# Minibinder variants against a CFAP58 coiled-coil domain

The target is the cilia- and flagella-associated protein 58 central coiled coil domain-containing protein from Percomorphaceae, possibly a single domain of it.

Target sequence: MITASQSTEKQQNLVKLLEQDKKTLEHEINGYRQEAQKQRKIIQQLEKERDRYINETSSLMQKAGLLYCISSQQYL

Starting binder: SNEGLTPDQLRIRILQAIIIILKAIISILKKIIILQSIPKSDKKGRKELKKVIRKDIKGLEKDVKKLAKLSKKEAKKYQKIAKMNLKAINN

In silico complex, binder last:
């Protein structure tokens, strides 16, 4: 049989373990958030690079007399 | 493959595949422009350059097939360009 003092100590130990788990999970969540931000920056850089190549492609197609089948809404 | 790619990871791979395709298209277009400057009396020179361009277009079609595994919608746009390039050298 657990006394009232021992039951309170077990509850305090459980709270401490749950707080440690919460801290660990918060750290992991922040790591995922930082990785997502990094990926969004990479996407922005790749989109700018793609757009530069699309512009060069459009210029070369016009020079070759080929472009007029490609609309800006396809941007490609 | 679908080994737990997030939407952002998939987008990165699609963009990288598109950039490879655009670089290939640029290289092909530069050769088509050179072909247009070769006199039609130089049949040997034109034939050799057309052969190189056809090989490059086959490589482009392969790259477009790789893109299609990631996004059919994006691949369709570049398939049309590959066909247009082939038409341009058959005349």
């Amino acid at each position: 049989m657990i006394t009232a003092s021992q039951s309170t100590e077990k509850q305090q130990n459980l709270v401490k373990l749950l707080e440690q788990d919460k801290k660990t999970l918060e750290h992991e969540i922040n790591g995922y958030r930082q990785e997502a931000q990094k990926q969004r920056k990479i996407i922005q850089q790749l989109e700018k690079e793609r757009d530069r190549y699309i512009n060069e492609t459009s210029s070369l197609m016009q020079k070759a007399g080929l472009l007029y089948c490609i609309s800006s809404q396809q941007y490609l | 493959s679908n080994e737990g790619l997030t939407p952002d990871q998939l987008r990165i791979r699609i963009l990288q595949a598109i950039i490879i395709i655009l670089k290939a298209i640029i290289s092909i277009l530069k050769k088509i422009i050179i072909l247009q400057s070769i006199p039609k009396s130089d049949k040997k020179g034109r034939k050799e350059l057309k052969k190189v361009i056809r090989k490059d277009i086959k490589g482009l079609e392969k790259d477009v097939k790789k893109l299609a595994k990631l996004s059919k919608k994006e691949a369709k746009k570049y398939q049309k360009i590959a066909k247009m390039n082939l038409k341009a050298i058959n005349n």

All structures and binding effects described here were computed, and none was measured.

## L15A/K23L

L15A/K23L was predicted to destabilize the complex severely relative to the parent, meaning the best design so far, here the starting binder. In the parent, L15 on the binder's first helix lay against target I43, L46, E47 and R50, while binder K23 rested on target Y53. The variant could not be placed reliably on the target. Alanine would leave much of the leucine's space empty, a plausible cause, although the loss of the lysine may also have mattered.

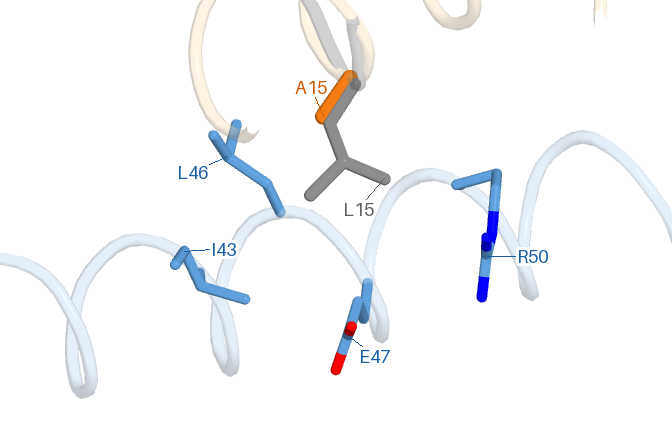
L15A, with the variant laid onto the parent's pose, showing the old side chain in gray, the new one in orange and target I43, L46, E47 and R50 in blue. Dashes in these pictures mark polar contacts in a single prediction; some don't hold up in repeat predictions, and the text doesn't count them.

## R11V/I18A

Predicted stability was essentially unchanged by R11V/I18A. Binder R11 had touched target I43 and formed a salt bridge with E47, but it also sat near the like charge of target R50. Valine kept the I43 contact and gave up both the attraction and the repulsion, which may have offset each other. Binder A18 no longer reached target R50 as I18 had, so that contact appeared dispensable. The parent was retained.

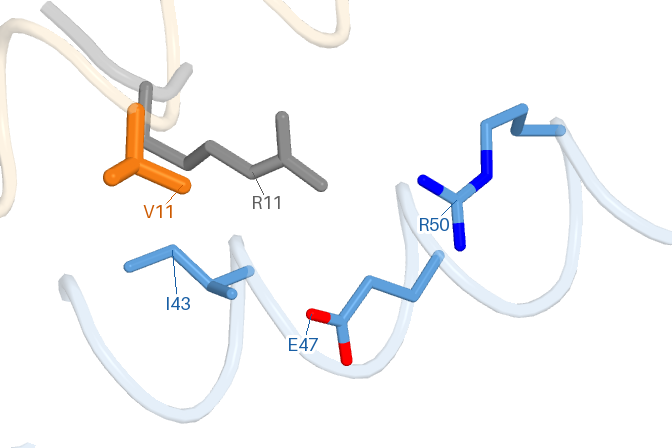
R11V beside target I43, E47 and R50.

## K23M/A88L

The K23M/A88L variant was predicted to destabilize the complex and was dropped. The binder shifted, and M23 only grazed target R50 where K23 had rested on Y53. Position 88, on the binder's third helix, left target L66 for faint contact with distant E35 and Q39. Binder I12 also lost target L46, and binder L29 lost T57. Either the larger residue at 88 or the uncharged one at 23 could have disfavored the original placement.

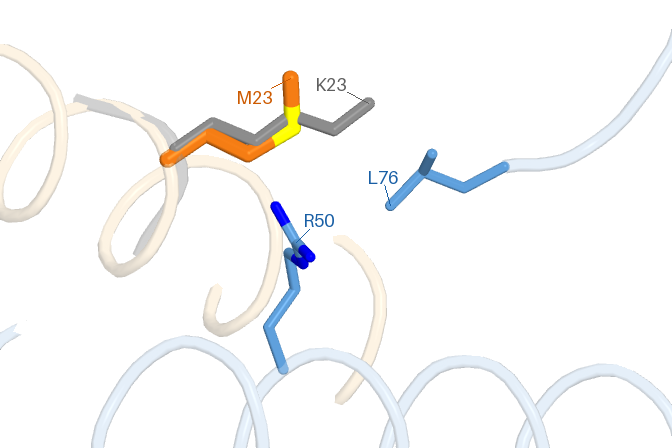
K23M near target R50 and L76, with the old binder laid onto the new pose.

## Q9E/K77L

Q9E/K77L made no appreciable difference to predicted stability, and the parent stayed. Binder position 9 only brushed target Q39, whether it held glutamine or glutamate. On the third helix, K77 had no consistent partner, and leucine came only lightly against target I70 and Q73. Both sites lay at the margin of this interface, which probably explains why their changes in charge were tolerated.

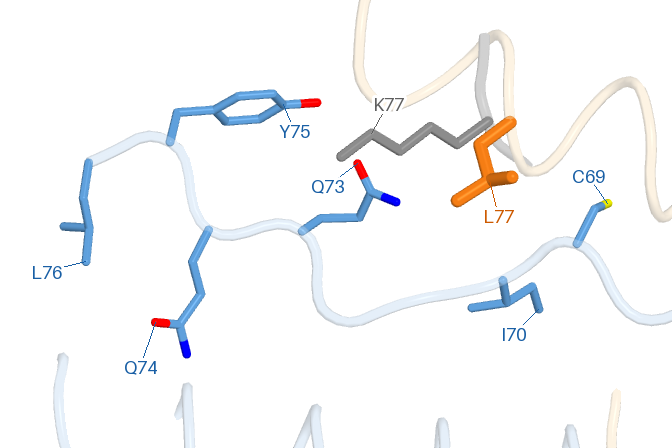
K77L beside target C69, I70, Q73, Q74, Y75 and L76.

## I12L/I81W

A large destabilization was predicted for I12L/I81W, which was discarded. Binder I12 had fitted against target Q39, I42, I43 and L46, whereas leucine barely met I42, I43 and L46. On the third helix, W81 kept target M61 but lost the I70 contact of I81. The binder moved, and its Q16 came away from target L46. Both mutations preserved hydrophobic character, so shape was the likelier problem: leucine branches differently from isoleucine, and tryptophan is much bulkier.

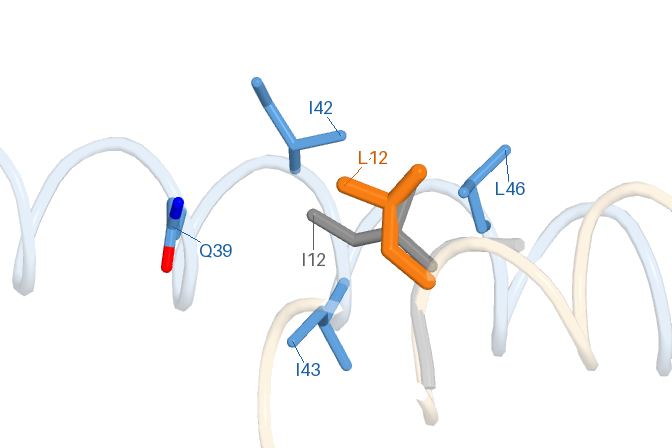
I12L against target Q39, I42, I43 and L46.

## R11Q/L15Y/I33D

Together, R11Q/L15Y/I33D were predicted to destabilize the complex, leaving the parent in place. Binder Q11 kept target I43 without arginine's charge interactions, and Y15 reached the same target residues as leucine. Binder D33 traded the packing of I33 on target K63 and A64 for a salt bridge with K63. Elsewhere, binder L29 lost target T57 and binder I81 lost M61. An exposed salt bridge may have been poor compensation for nonpolar packing, though the other mutations could share responsibility.

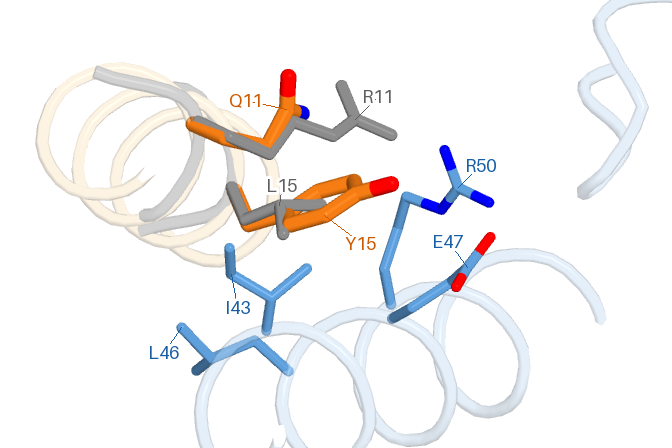
L15Y and R11Q beside target I43, L46, E47 and R50.

## I12V/L15N/L29M

I12V/L15N/L29M was predicted to destabilize the complex greatly and was not kept. No dependable bound arrangement emerged. In the parent, binder I12 and L15 shared target I43 and L46, and binder L29 covered target T57, L60 and M61. Shortening I12 while making position 15 polar probably weakened the cover over the same hydrophobic patch. The contribution of the flexible methionine could not be separated.

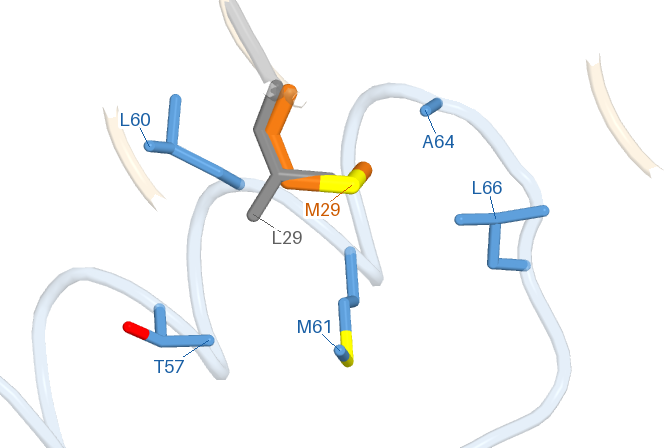
L29M near target T57, L60, M61, A64 and L66.

## L15K/I32F

The prediction for L15K/I32F was also a severe destabilization, so the parent remained. The model found no convincing placement for this variant. Lysine at binder position 15 would bring a charge against target I43 and L46 and close to R50, a cost that nearby E47 might not repay. Binder I32 had only skimmed target A64, but a phenylalanine there could have added crowding.

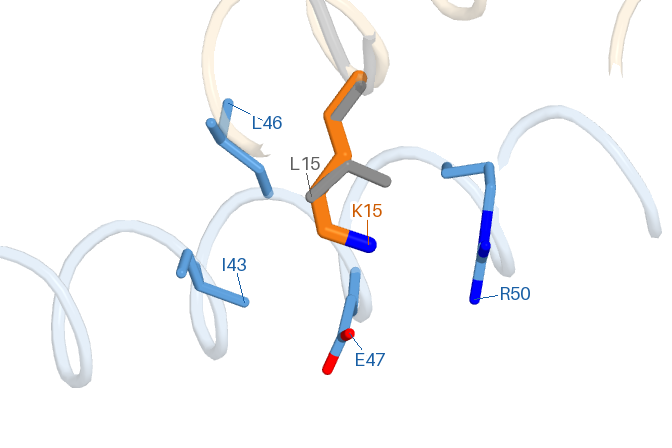
L15K beside target I43, L46, E47 and R50, with the variant laid onto the parent's pose.

## L15W/L29Q/K80Q

L15W/L29Q/K80Q was rejected, being predicted to destabilize the complex heavily. Its bound position was too uncertain to assign contacts. Binder K80 had no steady target partner in the parent, which made the other mutations the likelier causes. Tryptophan added bulk where binder L15 met target I43 and L46, and glutamine put a polar amide where binder L29 met the nonpolar target residues L60 and M61.

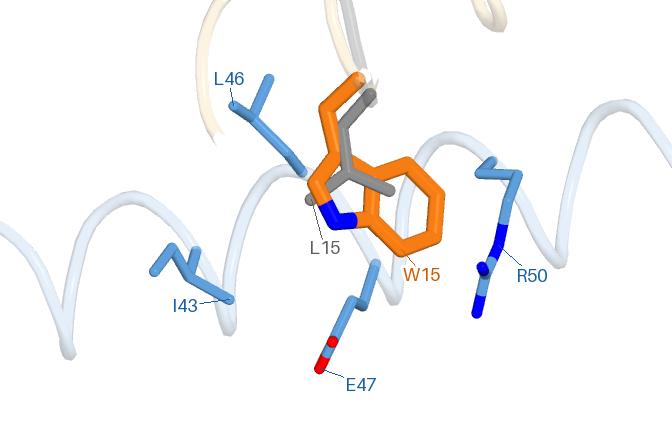
L15W beside target I43, L46, E47 and R50, with the variant laid onto the parent's pose.

## I19Y/M84I

With I19Y/M84I, the complex was predicted to be about as stable as before. Binder I19 had spanned target L46, E49, R50 and Y53, but tyrosine kept only Y53. Binder I12 and Q16 also lost target L46, and binder K23 lost Y53. On the third helix, I84 preserved methionine's contacts with target M61 and L66 and added Y68. That gain may have balanced the losses, but the contacts did not clearly explain the neutral result. Neither mutation was carried forward.

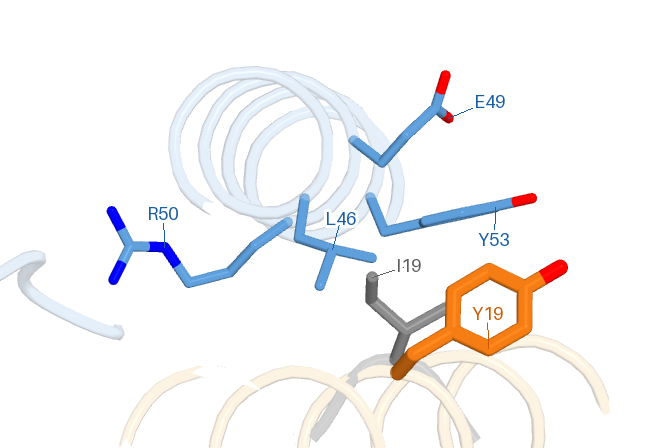
I19Y beside target L46, E49, R50 and Y53.

## Q16M/L29V

Q16M/L29V was predicted to stabilize the complex and became the new parent. Binder M16 lay on target L46 as glutamine had, now offering a nonpolar side chain to a nonpolar partner. The smaller V29 kept target L60 and M61 and released T57, which binder I25 picked up. The third helix also engaged the target's loop, with the backbone of binder K77 hydrogen bonding to target Y68 and binder K80 leaning on the same tyrosine. Valine may have let the helices settle differently, although neither mutation was tested alone.

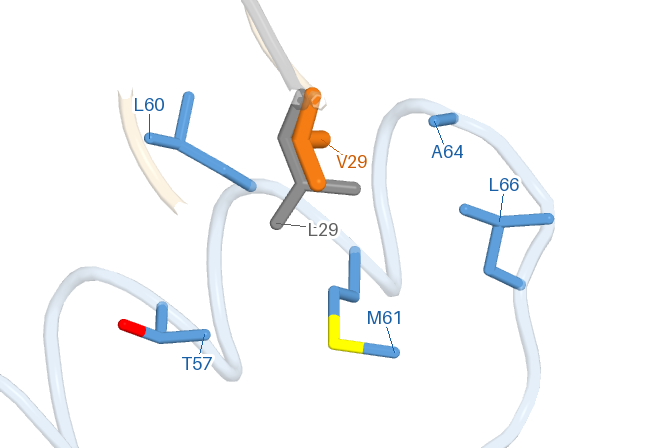
L29V beside target T57, L60, M61, A64 and L66.

## K23S/I33Y/K73R

Against the new parent, K23S/I33Y/K73R was predicted to destabilize the complex sharply and was set aside. Binder S23 hydrogen bonded to target R50 instead of resting on Y53. Binder Y33 met target Q39 and I43, far along the helix from K63 and A64, the partners of I33, which suggested a quite different placement. Binder I12 lost target L46, Q36 lost its packing on A64, and K77 lost its bond to Y68. Binder position 73 had no steady target contact with either residue, pointing toward the short serine or bulky tyrosine as the cause.

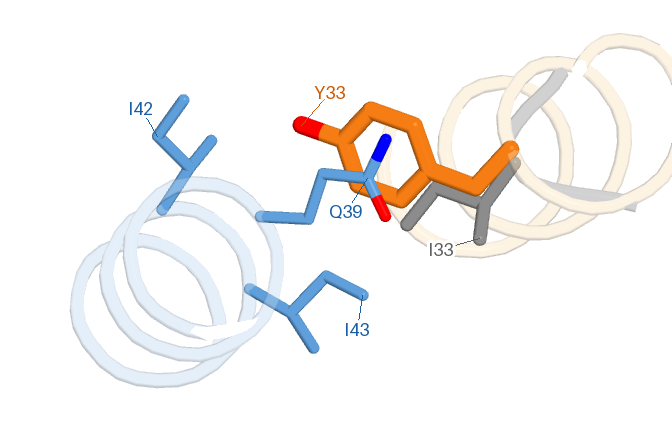
I33Y near target Q39, I42 and I43, with the old binder laid onto the new pose.

## K23Q/Y78F

K23Q/Y78F was predicted to destabilize the complex and did not replace the parent. Binder Q23 stayed on target Y53 and added a hydrogen bond to it. The larger rearrangement was on the third helix, where Y78 had rested on target I70 and F78 met L76 instead. Binder K77 moved to target Y75, and both it and binder K80 lost Y68. Disturbed contact with the loop could account for the result, as could removing the charge at position 23.

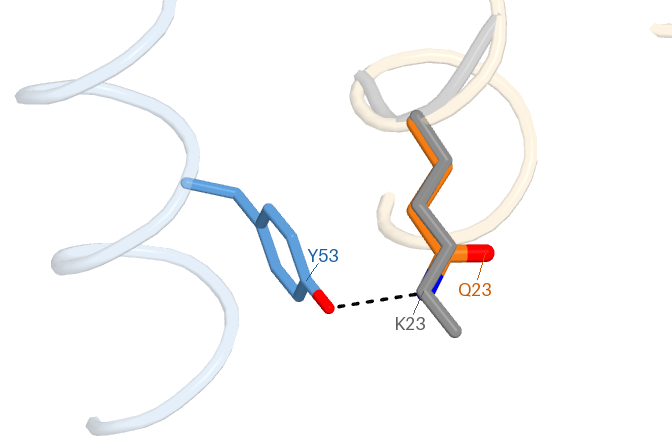
K23Q beside target Y53.

## R11Y/K77Q/N85V

The triple mutation R11Y/K77Q/N85V was predicted to stabilize the complex, and all three changes passed into the next parent. Binder Y11 lay against target I43, E47 and Y75, replacing the E47 salt bridge with a hydrogen bond and removing the positive charge near R50. Binder Q77 exchanged the backbone bond to target Y68 for packing against it, kept a hydrogen bond to the S71 backbone and added another to S71. Binder V85, like asparagine, scarcely touched target L66, while binder L22 gained T57.

Valine at position 11 had also removed the charge, in a neutral variant. Any benefit from tyrosine therefore probably involved its ring and hydroxyl, but the gain belonged to the three mutations together.

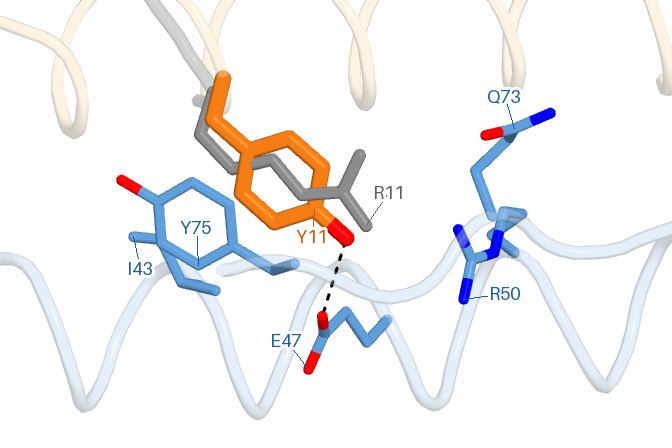
R11Y among target I43, E47, R50, Q73 and Y75.

## K23R/K30L

Neither stabilization nor destabilization was predicted for K23R/K30L, and the parent was kept. Binder R23 remained on target Y53 and added a hydrogen bond. Binder L30 touched target L60 as lysine had, while binder I33 lost K63. Arginine was the only replacement at position 23 to appear in a neutral variant, consistent with a preference for a long, positive side chain. At position 30, the hydrocarbon part of lysine may already have supplied what leucine offered.

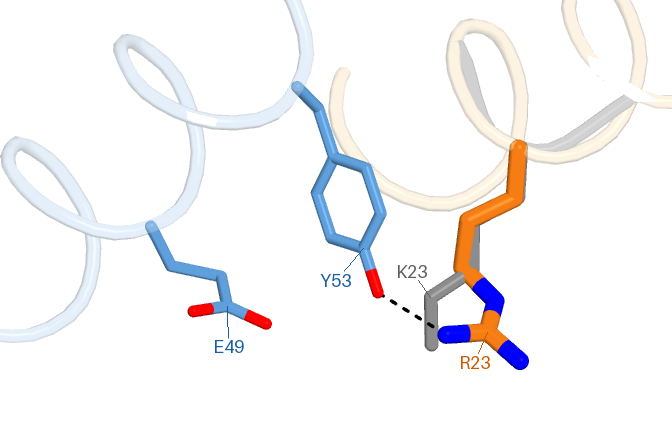
K23R beside target E49 and Y53.

## K30E/V85N

K30E/V85N, which restored the original asparagine at 85, was predicted to destabilize the complex substantially and was abandoned. Binder E30 still touched target L60 but brought a negative charge near target E56. Binder N85 lacked valine's slight contact with target L66. Although binder I33 gained target L67, binder L22 lost T57, and Q77 lost both Y68 and its bond to the S71 backbone. Since uncharged leucine had been tolerated at 30, repulsion was a likelier explanation than loss of the positive charge. The reversion may have contributed too.

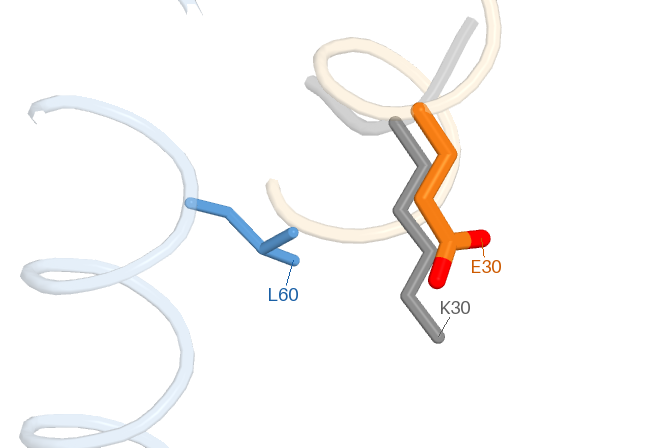
K30E beside target L60, with the old binder laid onto the new pose.

## Y11H/L15W/I19T

The Y11H/L15W/I19T combination was predicted to destabilize the complex and was not adopted. Binder H11 kept target Y75 but lost I43 and E47, including the hydrogen bond. Binder T19 kept target Y53 but no longer reached E49 or R50. W15 retained all of leucine's partners and, along with binder D8, gained packing on target Y75. Tryptophan could thus be accommodated in this background, but its added contact apparently did not make up for the smaller residues on either side.

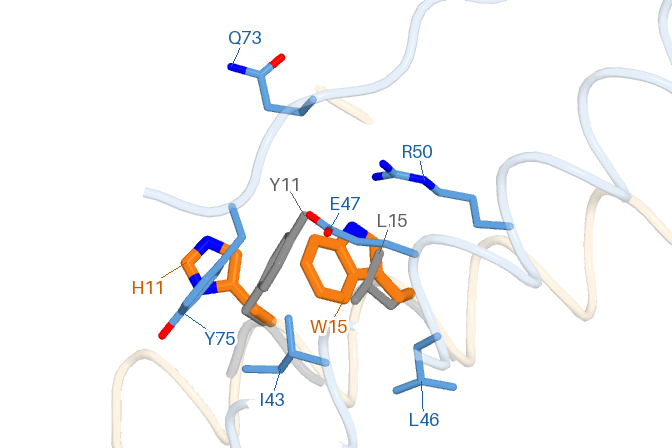
L15W and Y11H among target I43, L46, E47, R50, Q73 and Y75.

## Q9N/I25A/I32N

Q9N/I25A/I32N was predicted to destabilize the complex markedly, and the parent stood. Binder N9 gained a hydrogen bond to target Q39, but neighboring D8 lost its packing there. Binder A25 barely reached target T57, which I25 had covered, and N32 remained as marginal to target A64 and L66 as isoleucine had been. Binder L22 also lost T57, and Q77 lost Y68. Uncovering T57 was a plausible cause. The two isoleucines may also have supported the binder's own fold, and asparagine is generally unfavorable within helices.

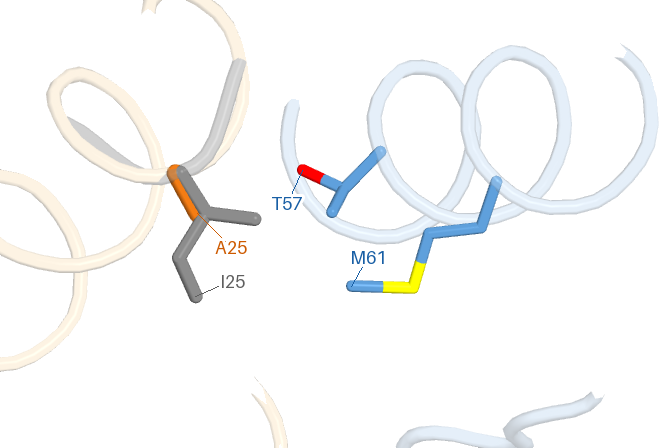
I25A beside target T57 and M61.

## The best design

The best design carried R11Y/Q16M/L29V/K77Q/N85V. It was predicted to stabilize the complex greatly compared with the starting binder, and its interface was modelled with confidence.

Final binder: SNEGLTPDQLYIRILMAIIIILKAIISIVKKIIILQSIPKSDKKGRKELKKVIRKDIKGLEKDVKKLAKLSKKEAKQYQKIAKMVLKAINN

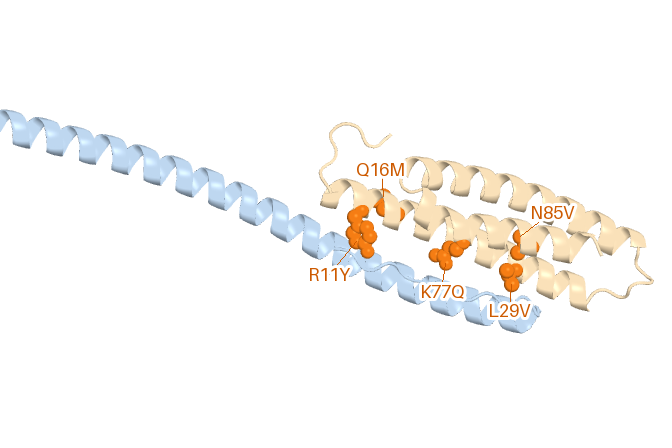
The final complex, with the target in pale blue, the binder in pale orange and the side chains that differ from the start as orange spheres.

## What the target wants from a binder

The predictions favored a long helix with closely fitting aliphatic side chains, although every preference was inferred from combined mutations. Binder I12, L15 and M16 covered the target patch formed by I42, I43 and L46. Binder I19, L22, I25 and I26 continued along target R50, Y53, I54 and T57, and V29 and I33 covered the stretch from L60 to A64. Leucine at 15 was the safest choice, since every variant replacing it was predicted to be less stable.

Along the edges, the models favored tyrosine at binder position 11 for target E47 and Y75, and lysine or arginine at 23 against target Y53. Binder D8 kept a salt bridge with target R40, and Q36 a hydrogen bond to the A64 backbone. The third helix held the target's loop from L66 to S71 through polar Q77, aromatic Y78, the long side chain of K80 and nonpolar I81 and M84.

The predictions argued against small or polar residues at binder positions 15 and 25, added bulk at 33, 81 and 88, and a negative charge at 30 near target E56. New hydrogen bonds and salt bridges did not rescue variants that lost packing elsewhere. The favored designs preserved the first helix's hydrophobic contacts while extending their hold on the target's loop.